The target is a cupin domain-containing protein from Verrucomicrobiota: MNTLLSPTEPGHLSLLAPVATTTHGIVSRAVITTPALRLTLFHFAVGQELSEHTSKARAIVQILTGGCRFTVNGTAHELRAGDLLAMPPRAPHSVFATEAFSMLLTQITEPAATETAAPAATAAPSAR

The starting binder is a nanobody: QVQLVESGGGVVQPGRSLRLSCAASGFIDGILEMGWYRQAPGKQRELVARIISKKGRTFYADSVKGRFTISRDNSKNTMYLQMNSLKPEDTAVYYCAAFAINEYGAFPYYWGQGTQVTVSS

Modelled complex:
């Protein structure tokens, strides 16, 4: 539970600060964790990769430095600093560092597709 | 949780070989990559070799290329490091590591307790 920012107090950090261990593999740091939200900062040394896997969370990837090949649902995306990739829940994906790179991963836990409200009707749109 | 147990360390003369083993147990379905790291006295821990869980693709530190070979036996959930042509500068505690995704979406590293390798005459 050692995160870089508090989930309950204001804070800031530079996502572009150097990380001394990028030549040694993959480094991940938790930035913020709440019940609904996880932000994770990754640094990949060149040639490193994550095997194909899935996640039940909706995910957004933002490339901060360098570049990678990010494959989602079998389709490869060549991403560079400044690029953003959105992934729906459970999409199979893998990552290969075409150069040393960093990325911010945002994971969002969404409510179940059907939501039962208290007896009072909800005003918000819902998937029925 | 993932547990990692190393074995195979020891004291050997320069030029000899050792084979390290790392047995993984617990919730291993989330393991994405495994590897060997080492820490010599007074130095920082450094990557030695990595292996991608399903593809078998490998990566090596320049100082060990051509001498060390990482491999994995998926049927035993065991990773190996074959260390040939050992040199005194290979003396270190060697750690097995696993990089995983857990059921909460976090990406923890798991570490073994280490096994000592000493290369001296």
């Amino acid at each position: 539970m050692n995160t870089l920012l508090s989930p309950t107090e204001p804070g800031h950090l530079s996502l572009l600060a150097p990380v001394a261990t990028t030549t040694h593999g993959i480094v991940s740091r938790a930035v913020i964790t709440t019940p609904a939200l996880r932000l994770t900062l990754f640094h990949f040394a060149v040639g490193q990769e994550l095997s194909e896997h899935t996640s039940k969370a909706r995910a957004i990837v933002q490339i901060l430095t360098g570049g990678c090949r990010f494959t989602v649902n079998g389709t490869a995306h060549e991403l560079r600093a400044g690029d953003l990739l959105a992934m729906p829940p459970r999409a199979p994906h893998s990552v290969f560092a075409t150069e040393a790179f960093s990325m911010l991963l945002t994971q969002i836990t969404e409510p179940a597709a059907t939501e039962t409200a208290a007896p009072a009707a909800t005003a918000a749109p819902s998937a029925r | 949780q993932v547990q990692l147990v190393e074995s195979g360390g020891g004291v050997v003369q320069p030029g000899r070989s050792l084979r390290l083993s790392c047995a993984a147990s617990g919730f291993i379905d989330g393991i994405l990559e495994m590897g060997w790291y080492r820490q010599a006295p007074g130095k920082q821990r450094e990557l030695v070799a990595r292996i991608i869980s399903k593809k078998g693709r490998t990566f090596y530190a320049d100082s060990v290329k051509g001498r060390f070979t990482i491999s994995r036996d998926n049927s035993k959930n065991t990773m190996y490091l074959q260390m040939n042509s050992l040199k005194p500068e290979d003396t270190a505690v060697y750690y097995c590591a696993a990089f995983a995704i857990n059921e909460y979406g976090a990406f923890p590293y798991y570490w073994g307790q280490g096994t000592q390798v000493t290369v001296s005459s």

The site spans target strands carrying Ile26, Phe42, Glu49 and Gln107, and loops carrying His24 and Ser51 through His53. The nanobody meets it with all three CDR loops and some framework. Residues are numbered sequentially, without an antibody scheme.

Each variant makes one swap in the template, the best design so far. All structures and binding effects here come from computation, not experiment.

We begin in CDR3 with Tyr109Trp, replacing a tyrosine that hydrogen-bonds to the backbone of target Ile26. In this variant, predicted binding is stronger than in the starting design. The tryptophan gives up that bond and rests against target His24, as the binder's Tyr37 and Trp111 now do too. Binder Leu47 leaves His24, and Phe99 leaves target Phe42. An aromatic cluster around the histidine may outweigh those losses, and Trp109 joins the template.

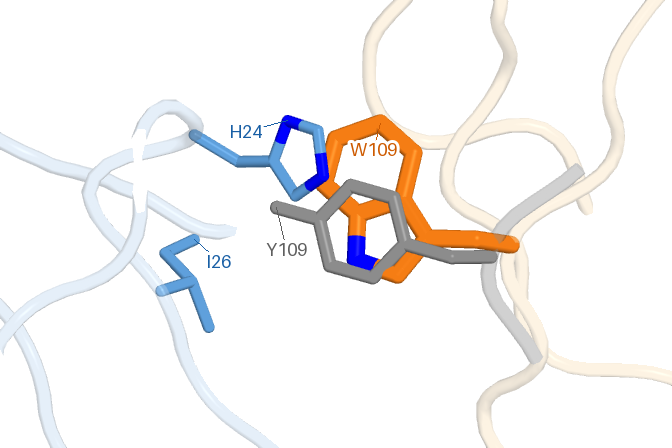
Tyr109Trp near His24 and Ile26, with the old side chain gray, the new one orange and target residues blue. Throughout, dashed lines are the polar contacts of just the one model drawn; the text counts only contacts that most of the models share.

In CDR2, Arg50Lys changes a residue that hydrogen-bonds to the target's Gln48 and His24 backbone. With it applied, binding is predicted to improve. Lysine makes the same bonds, so the contacts don't explain the gain. The swap is carried forward.

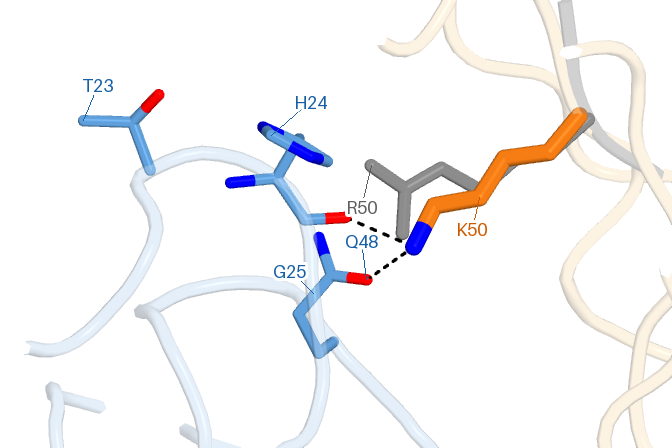
Arg50Lys with target Thr23, His24, Gly25 and Gln48.

Phe99Trp enlarges a CDR3 ring that lies against target Ile26, Ser28 and Leu50. Our model estimates that binding hardly changes. Tryptophan trades Ser28 for target Phe42, and binder Phe107 picks up Leu50. This largely hydrophobic patch seems to accept either ring, and the template keeps Phe99.

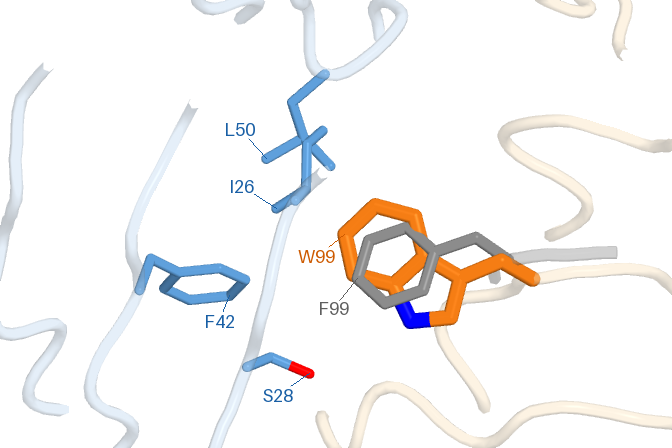
Phe99Trp among target Ile26, Ser28, Phe42 and Leu50.

Nearby, Ile101Val trims a side chain touching target His53. The computed result is no net effect on binding. Valine still reaches the histidine, so the extra carbon probably adds little. Ile101 stays.

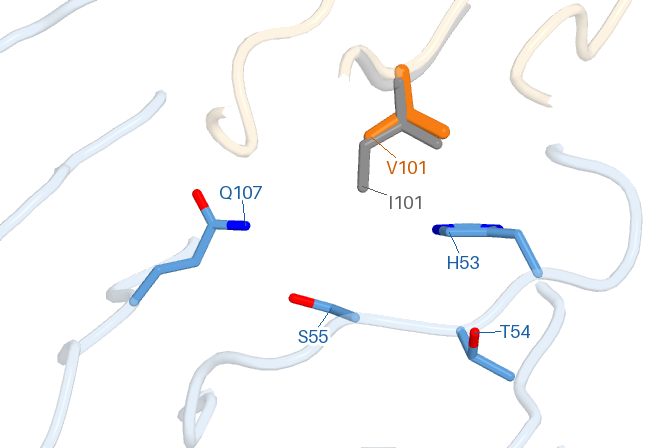
Ile101Val beside target His53, Thr54, Ser55 and Gln107.

Arg57Gly removes a CDR2 side chain that forms a salt bridge with target Glu49 and a hydrogen bond with the Gly47 backbone. In this variant, modelled binding is far weaker than in the template. Glycine makes no lasting contact, which suggests that the charge pair is an important anchor. Arg57 is retained.

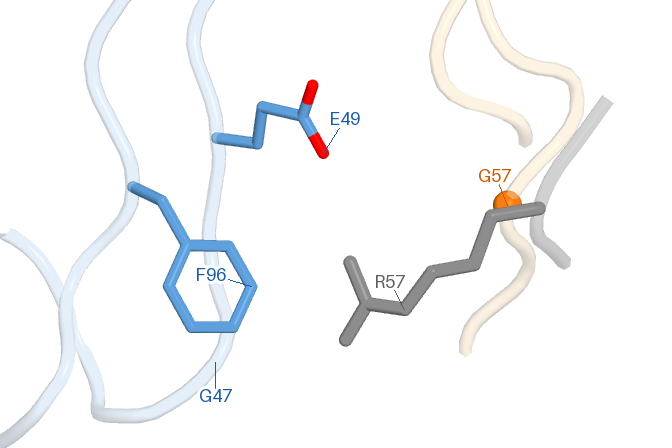
Arg57Gly near target Gly47, Glu49 and Phe96.

Gly105Gln adds a side chain where the CDR3 backbone hydrogen-bonds to target Gln107. With this swap, binding is expected to fall sharply. The nanobody can no longer be placed reliably on the target, perhaps because glutamine has no room at such close range. The swap is dropped.

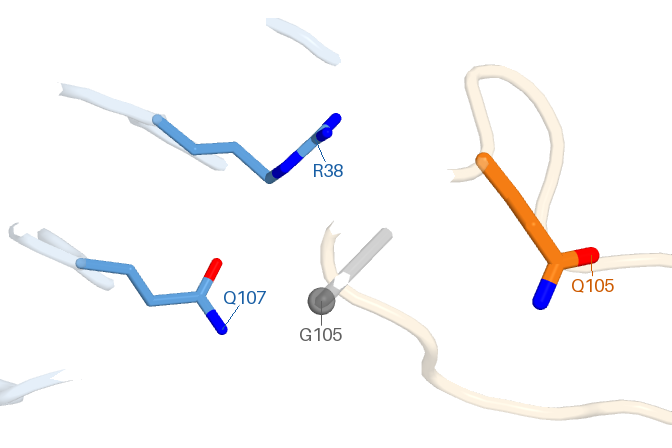
Gly105Gln laid onto the template's pose, with target Arg38 and Gln107.

Gly105Ala puts just a methyl group at the same spot opposite target Gln107. Our model estimates that this greatly diminishes binding, again with no dependable bound structure. Since both sizes fare badly, the loop likely needs glycine's tiny footprint or the backbone angles it allows. Gly105 remains.

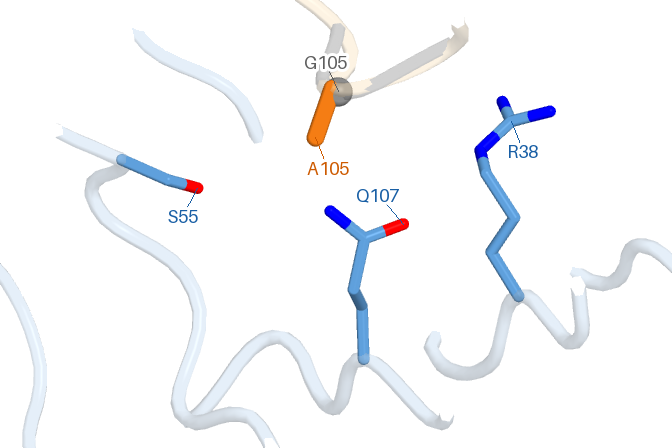
Gly105Ala with target Arg38, Ser55 and Gln107.

Back in CDR2, Lys54Arg alters a residue whose backbone hydrogen-bonds to target Ser51. What follows is essentially no change in predicted binding. Arginine preserves the bond and also leans on Ser51, apparently to little benefit, so the template keeps lysine.

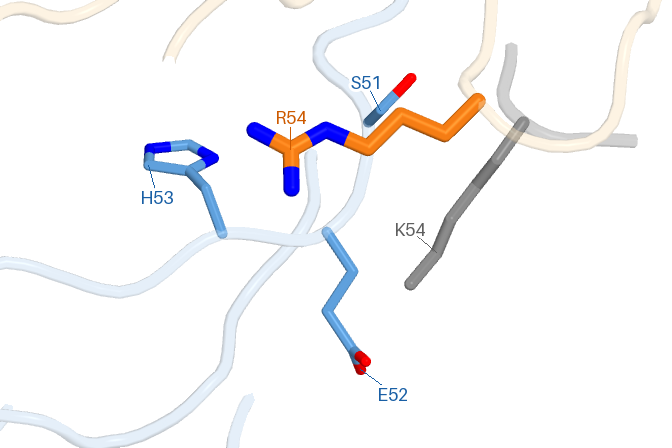
Lys54Arg alongside target Ser51, Glu52 and His53.

Phe99Val puts a small branched residue in place of the CDR3 ring covering target Ile26, Ser28 and Leu50. Here computed binding is much weaker than in the template, and no convincing complex emerges. Given that tryptophan is tolerated, the patch probably needs a large side chain to span it. Phe99 stays.

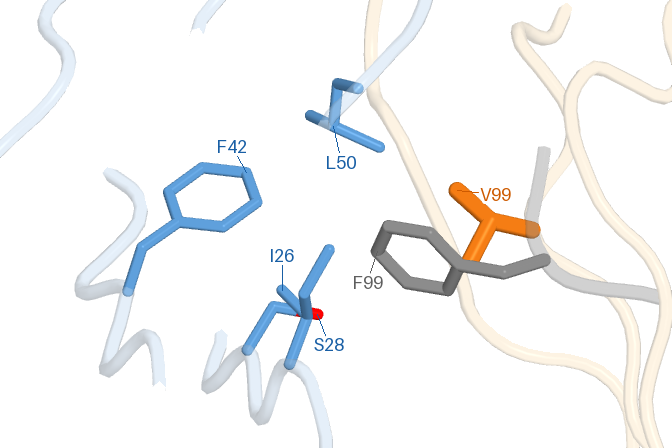
Phe99Val with target Ile26, Ser28, Phe42 and Leu50.

Ile52Lys brings a positive charge to a CDR2 position resting on target Glu49. With it applied, predicted binding is greatly reduced. Lysine still touches Glu49 but bonds to its backbone without forming a salt bridge, and binder Arg57 loses its bond to target Gly47. Partly burying a charge among other basic residues may be the cost. The template keeps isoleucine.

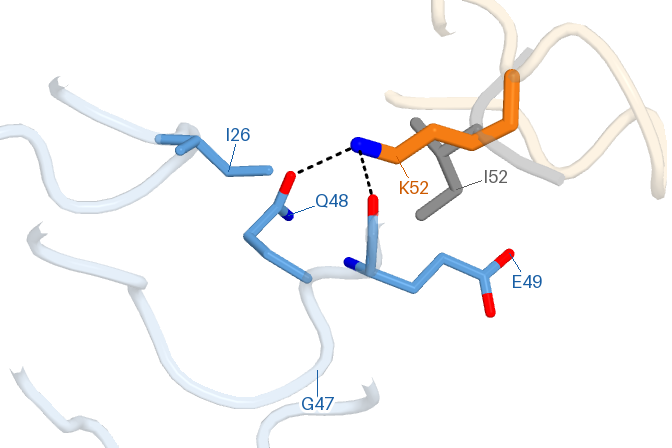
Ile52Lys near target Ile26, Gly47, Gln48 and Glu49.

In CDR1, Leu32Trp replaces a leucine that touches target His53 and makes a backbone hydrogen bond to target Ser51. Our model estimates a steep loss of binding. The variant's placement is too uncertain to read contacts from, though tryptophan may simply be too bulky here. Leu32 is retained.

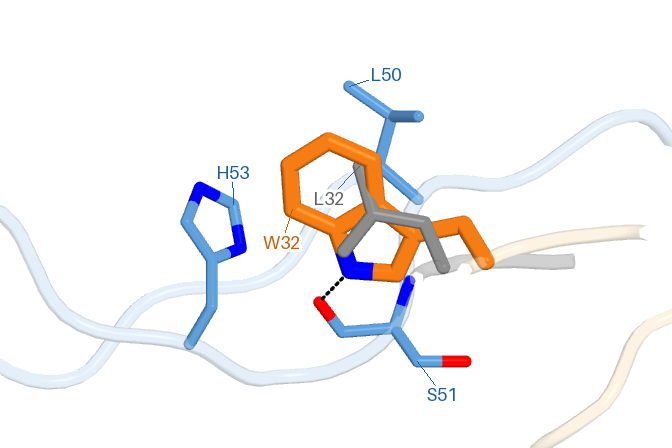
Leu32Trp beside target Leu50, Ser51 and His53.

Tyr104Leu changes a CDR3 residue that holds target Arg38 through a backbone hydrogen bond. The predicted effect on binding is negligible. Leucine makes the same bond, suggesting that the ring matters little. The template is unchanged.

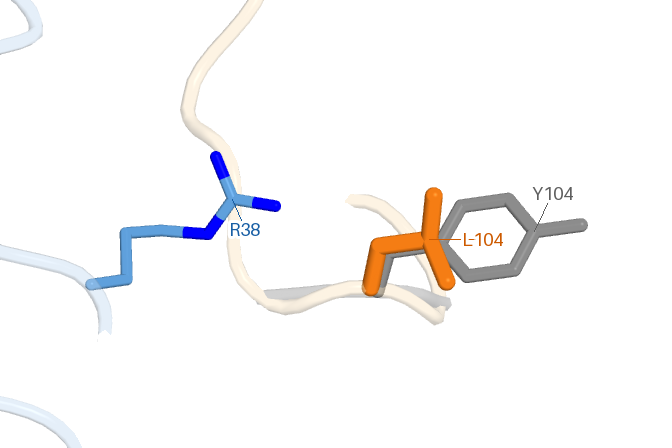
Tyr104Leu next to target Arg38.

Phe107Val shrinks a CDR3 residue whose ring sits on target Phe42 and Leu105 and whose backbone bonds to target Ser28. In this variant, expected binding is far weaker than in the template. No trustworthy bound arrangement appears, plausibly because valine leaves a hydrophobic space unfilled. The swap is set aside.

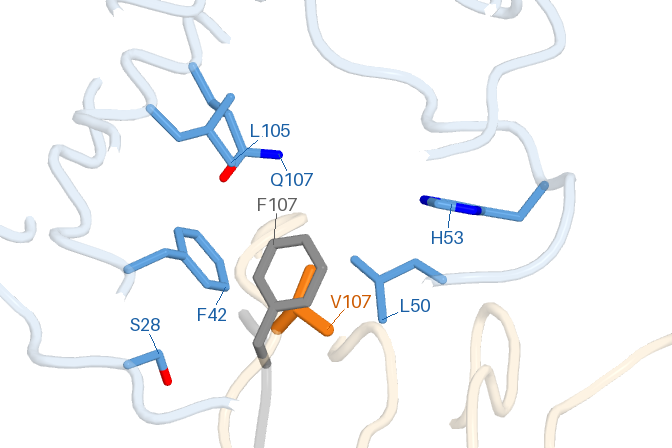
Phe107Val among target residues including Ser28, Phe42 and Leu105.

Phe59Leu replaces a CDR2 ring that, in the current template, contacts target His24. With this swap, modelled binding is roughly maintained. Leucine only grazes target Gln48, while binder Trp109 gains a hydrogen bond to the target's Ile26 backbone. The ring looks dispensable, but with no clear gain Phe59 stays.

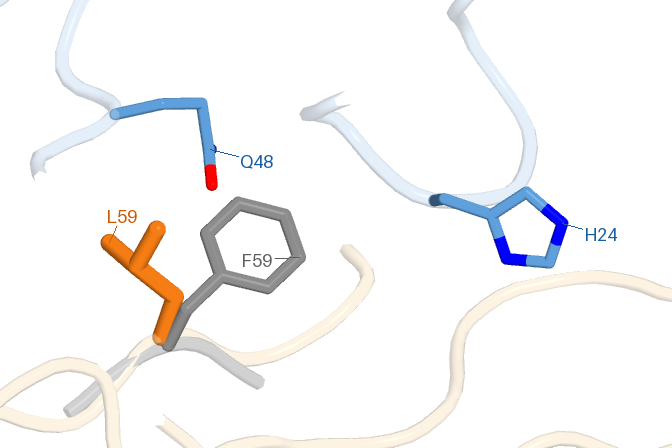
Phe59Leu with target His24 and Gln48.

Phe107Tyr adds a hydroxyl to the CDR3 ring on target Phe42 and Leu105. Our model estimates that it boosts binding. Tyrosine keeps those contacts and the backbone bond to Ser28, and it also touches and hydrogen-bonds to target His53. Elsewhere, binder Lys55 pairs with target Glu49, and Trp109 bonds to the target's Ile26 backbone. The ring likely fills the space that valine could not, while the hydroxyl finds a polar partner. Tyr107 enters the template.

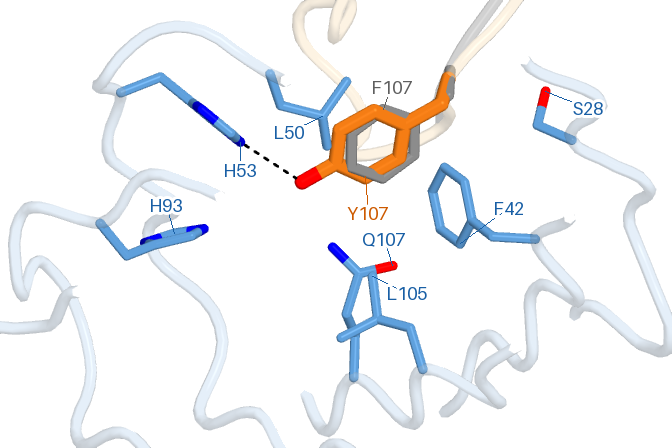
Phe107Tyr among target residues including Ser28, Phe42, His53 and Leu105.

In CDR2, Lys55Pro replaces the lysine in that salt bridge with target Glu49. What follows is an improvement in predicted binding. Proline only brushes Glu49, but binder Ile52 now meets target Ser51, and binder Lys54 lies against target Glu52 in a new salt bridge. In exchange, Lys54 loses its packing against Ser51 and its bond to the Glu52 backbone, and binder Leu32 loses its backbone bond to Ser51. Proline may stiffen the loop in a shape that serves its neighbors, and the swap is kept.

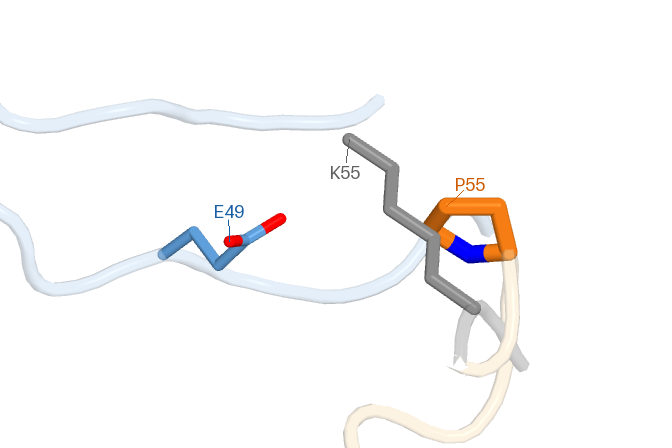
Lys55Pro beside target Glu49.

The best design combines Arg50Lys, Lys55Pro, Phe107Tyr and Tyr109Trp, and is predicted to bind far better than the start, with a confidently modelled interface: QVQLVESGGGVVQPGRSLRLSCAASGFIDGILEMGWYRQAPGKQRELVAKIISKPGRTFYADSVKGRFTISRDNSKNTMYLQMNSLKPEDTAVYYCAAFAINEYGAYPWYWGQGTQVTVSS

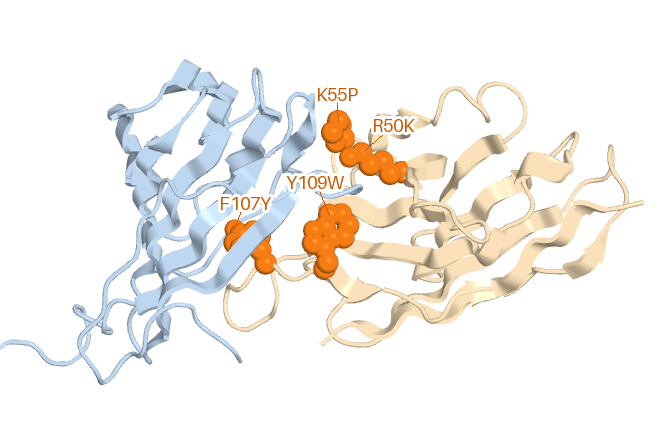
The final complex, with the target pale blue, the binder pale orange and side chains that differ from the start as orange spheres.

So what does this target want? The predictions favor large aromatics in CDR3: phenylalanine or tryptophan at 99 over target Ile26 and Leu50, tyrosine at 107 to cover target Phe42 and Leu105 and bond to His53, and tryptophan at 109 against target His24. In CDR2 they favor Arg57 paired with target Glu49, a nonpolar Ile52 against that same glutamate, Lys50 facing target Gln48, and proline at 55.

Binder positions 54, 59, 101 and 104 look more forgiving, at least toward the one swap tried at each. The changes to avoid, going by the predictions, are shrinking the rings at 99 or 107, stripping away Arg57, putting lysine at 52 or tryptophan at 32, and giving Gly105 even a small side chain.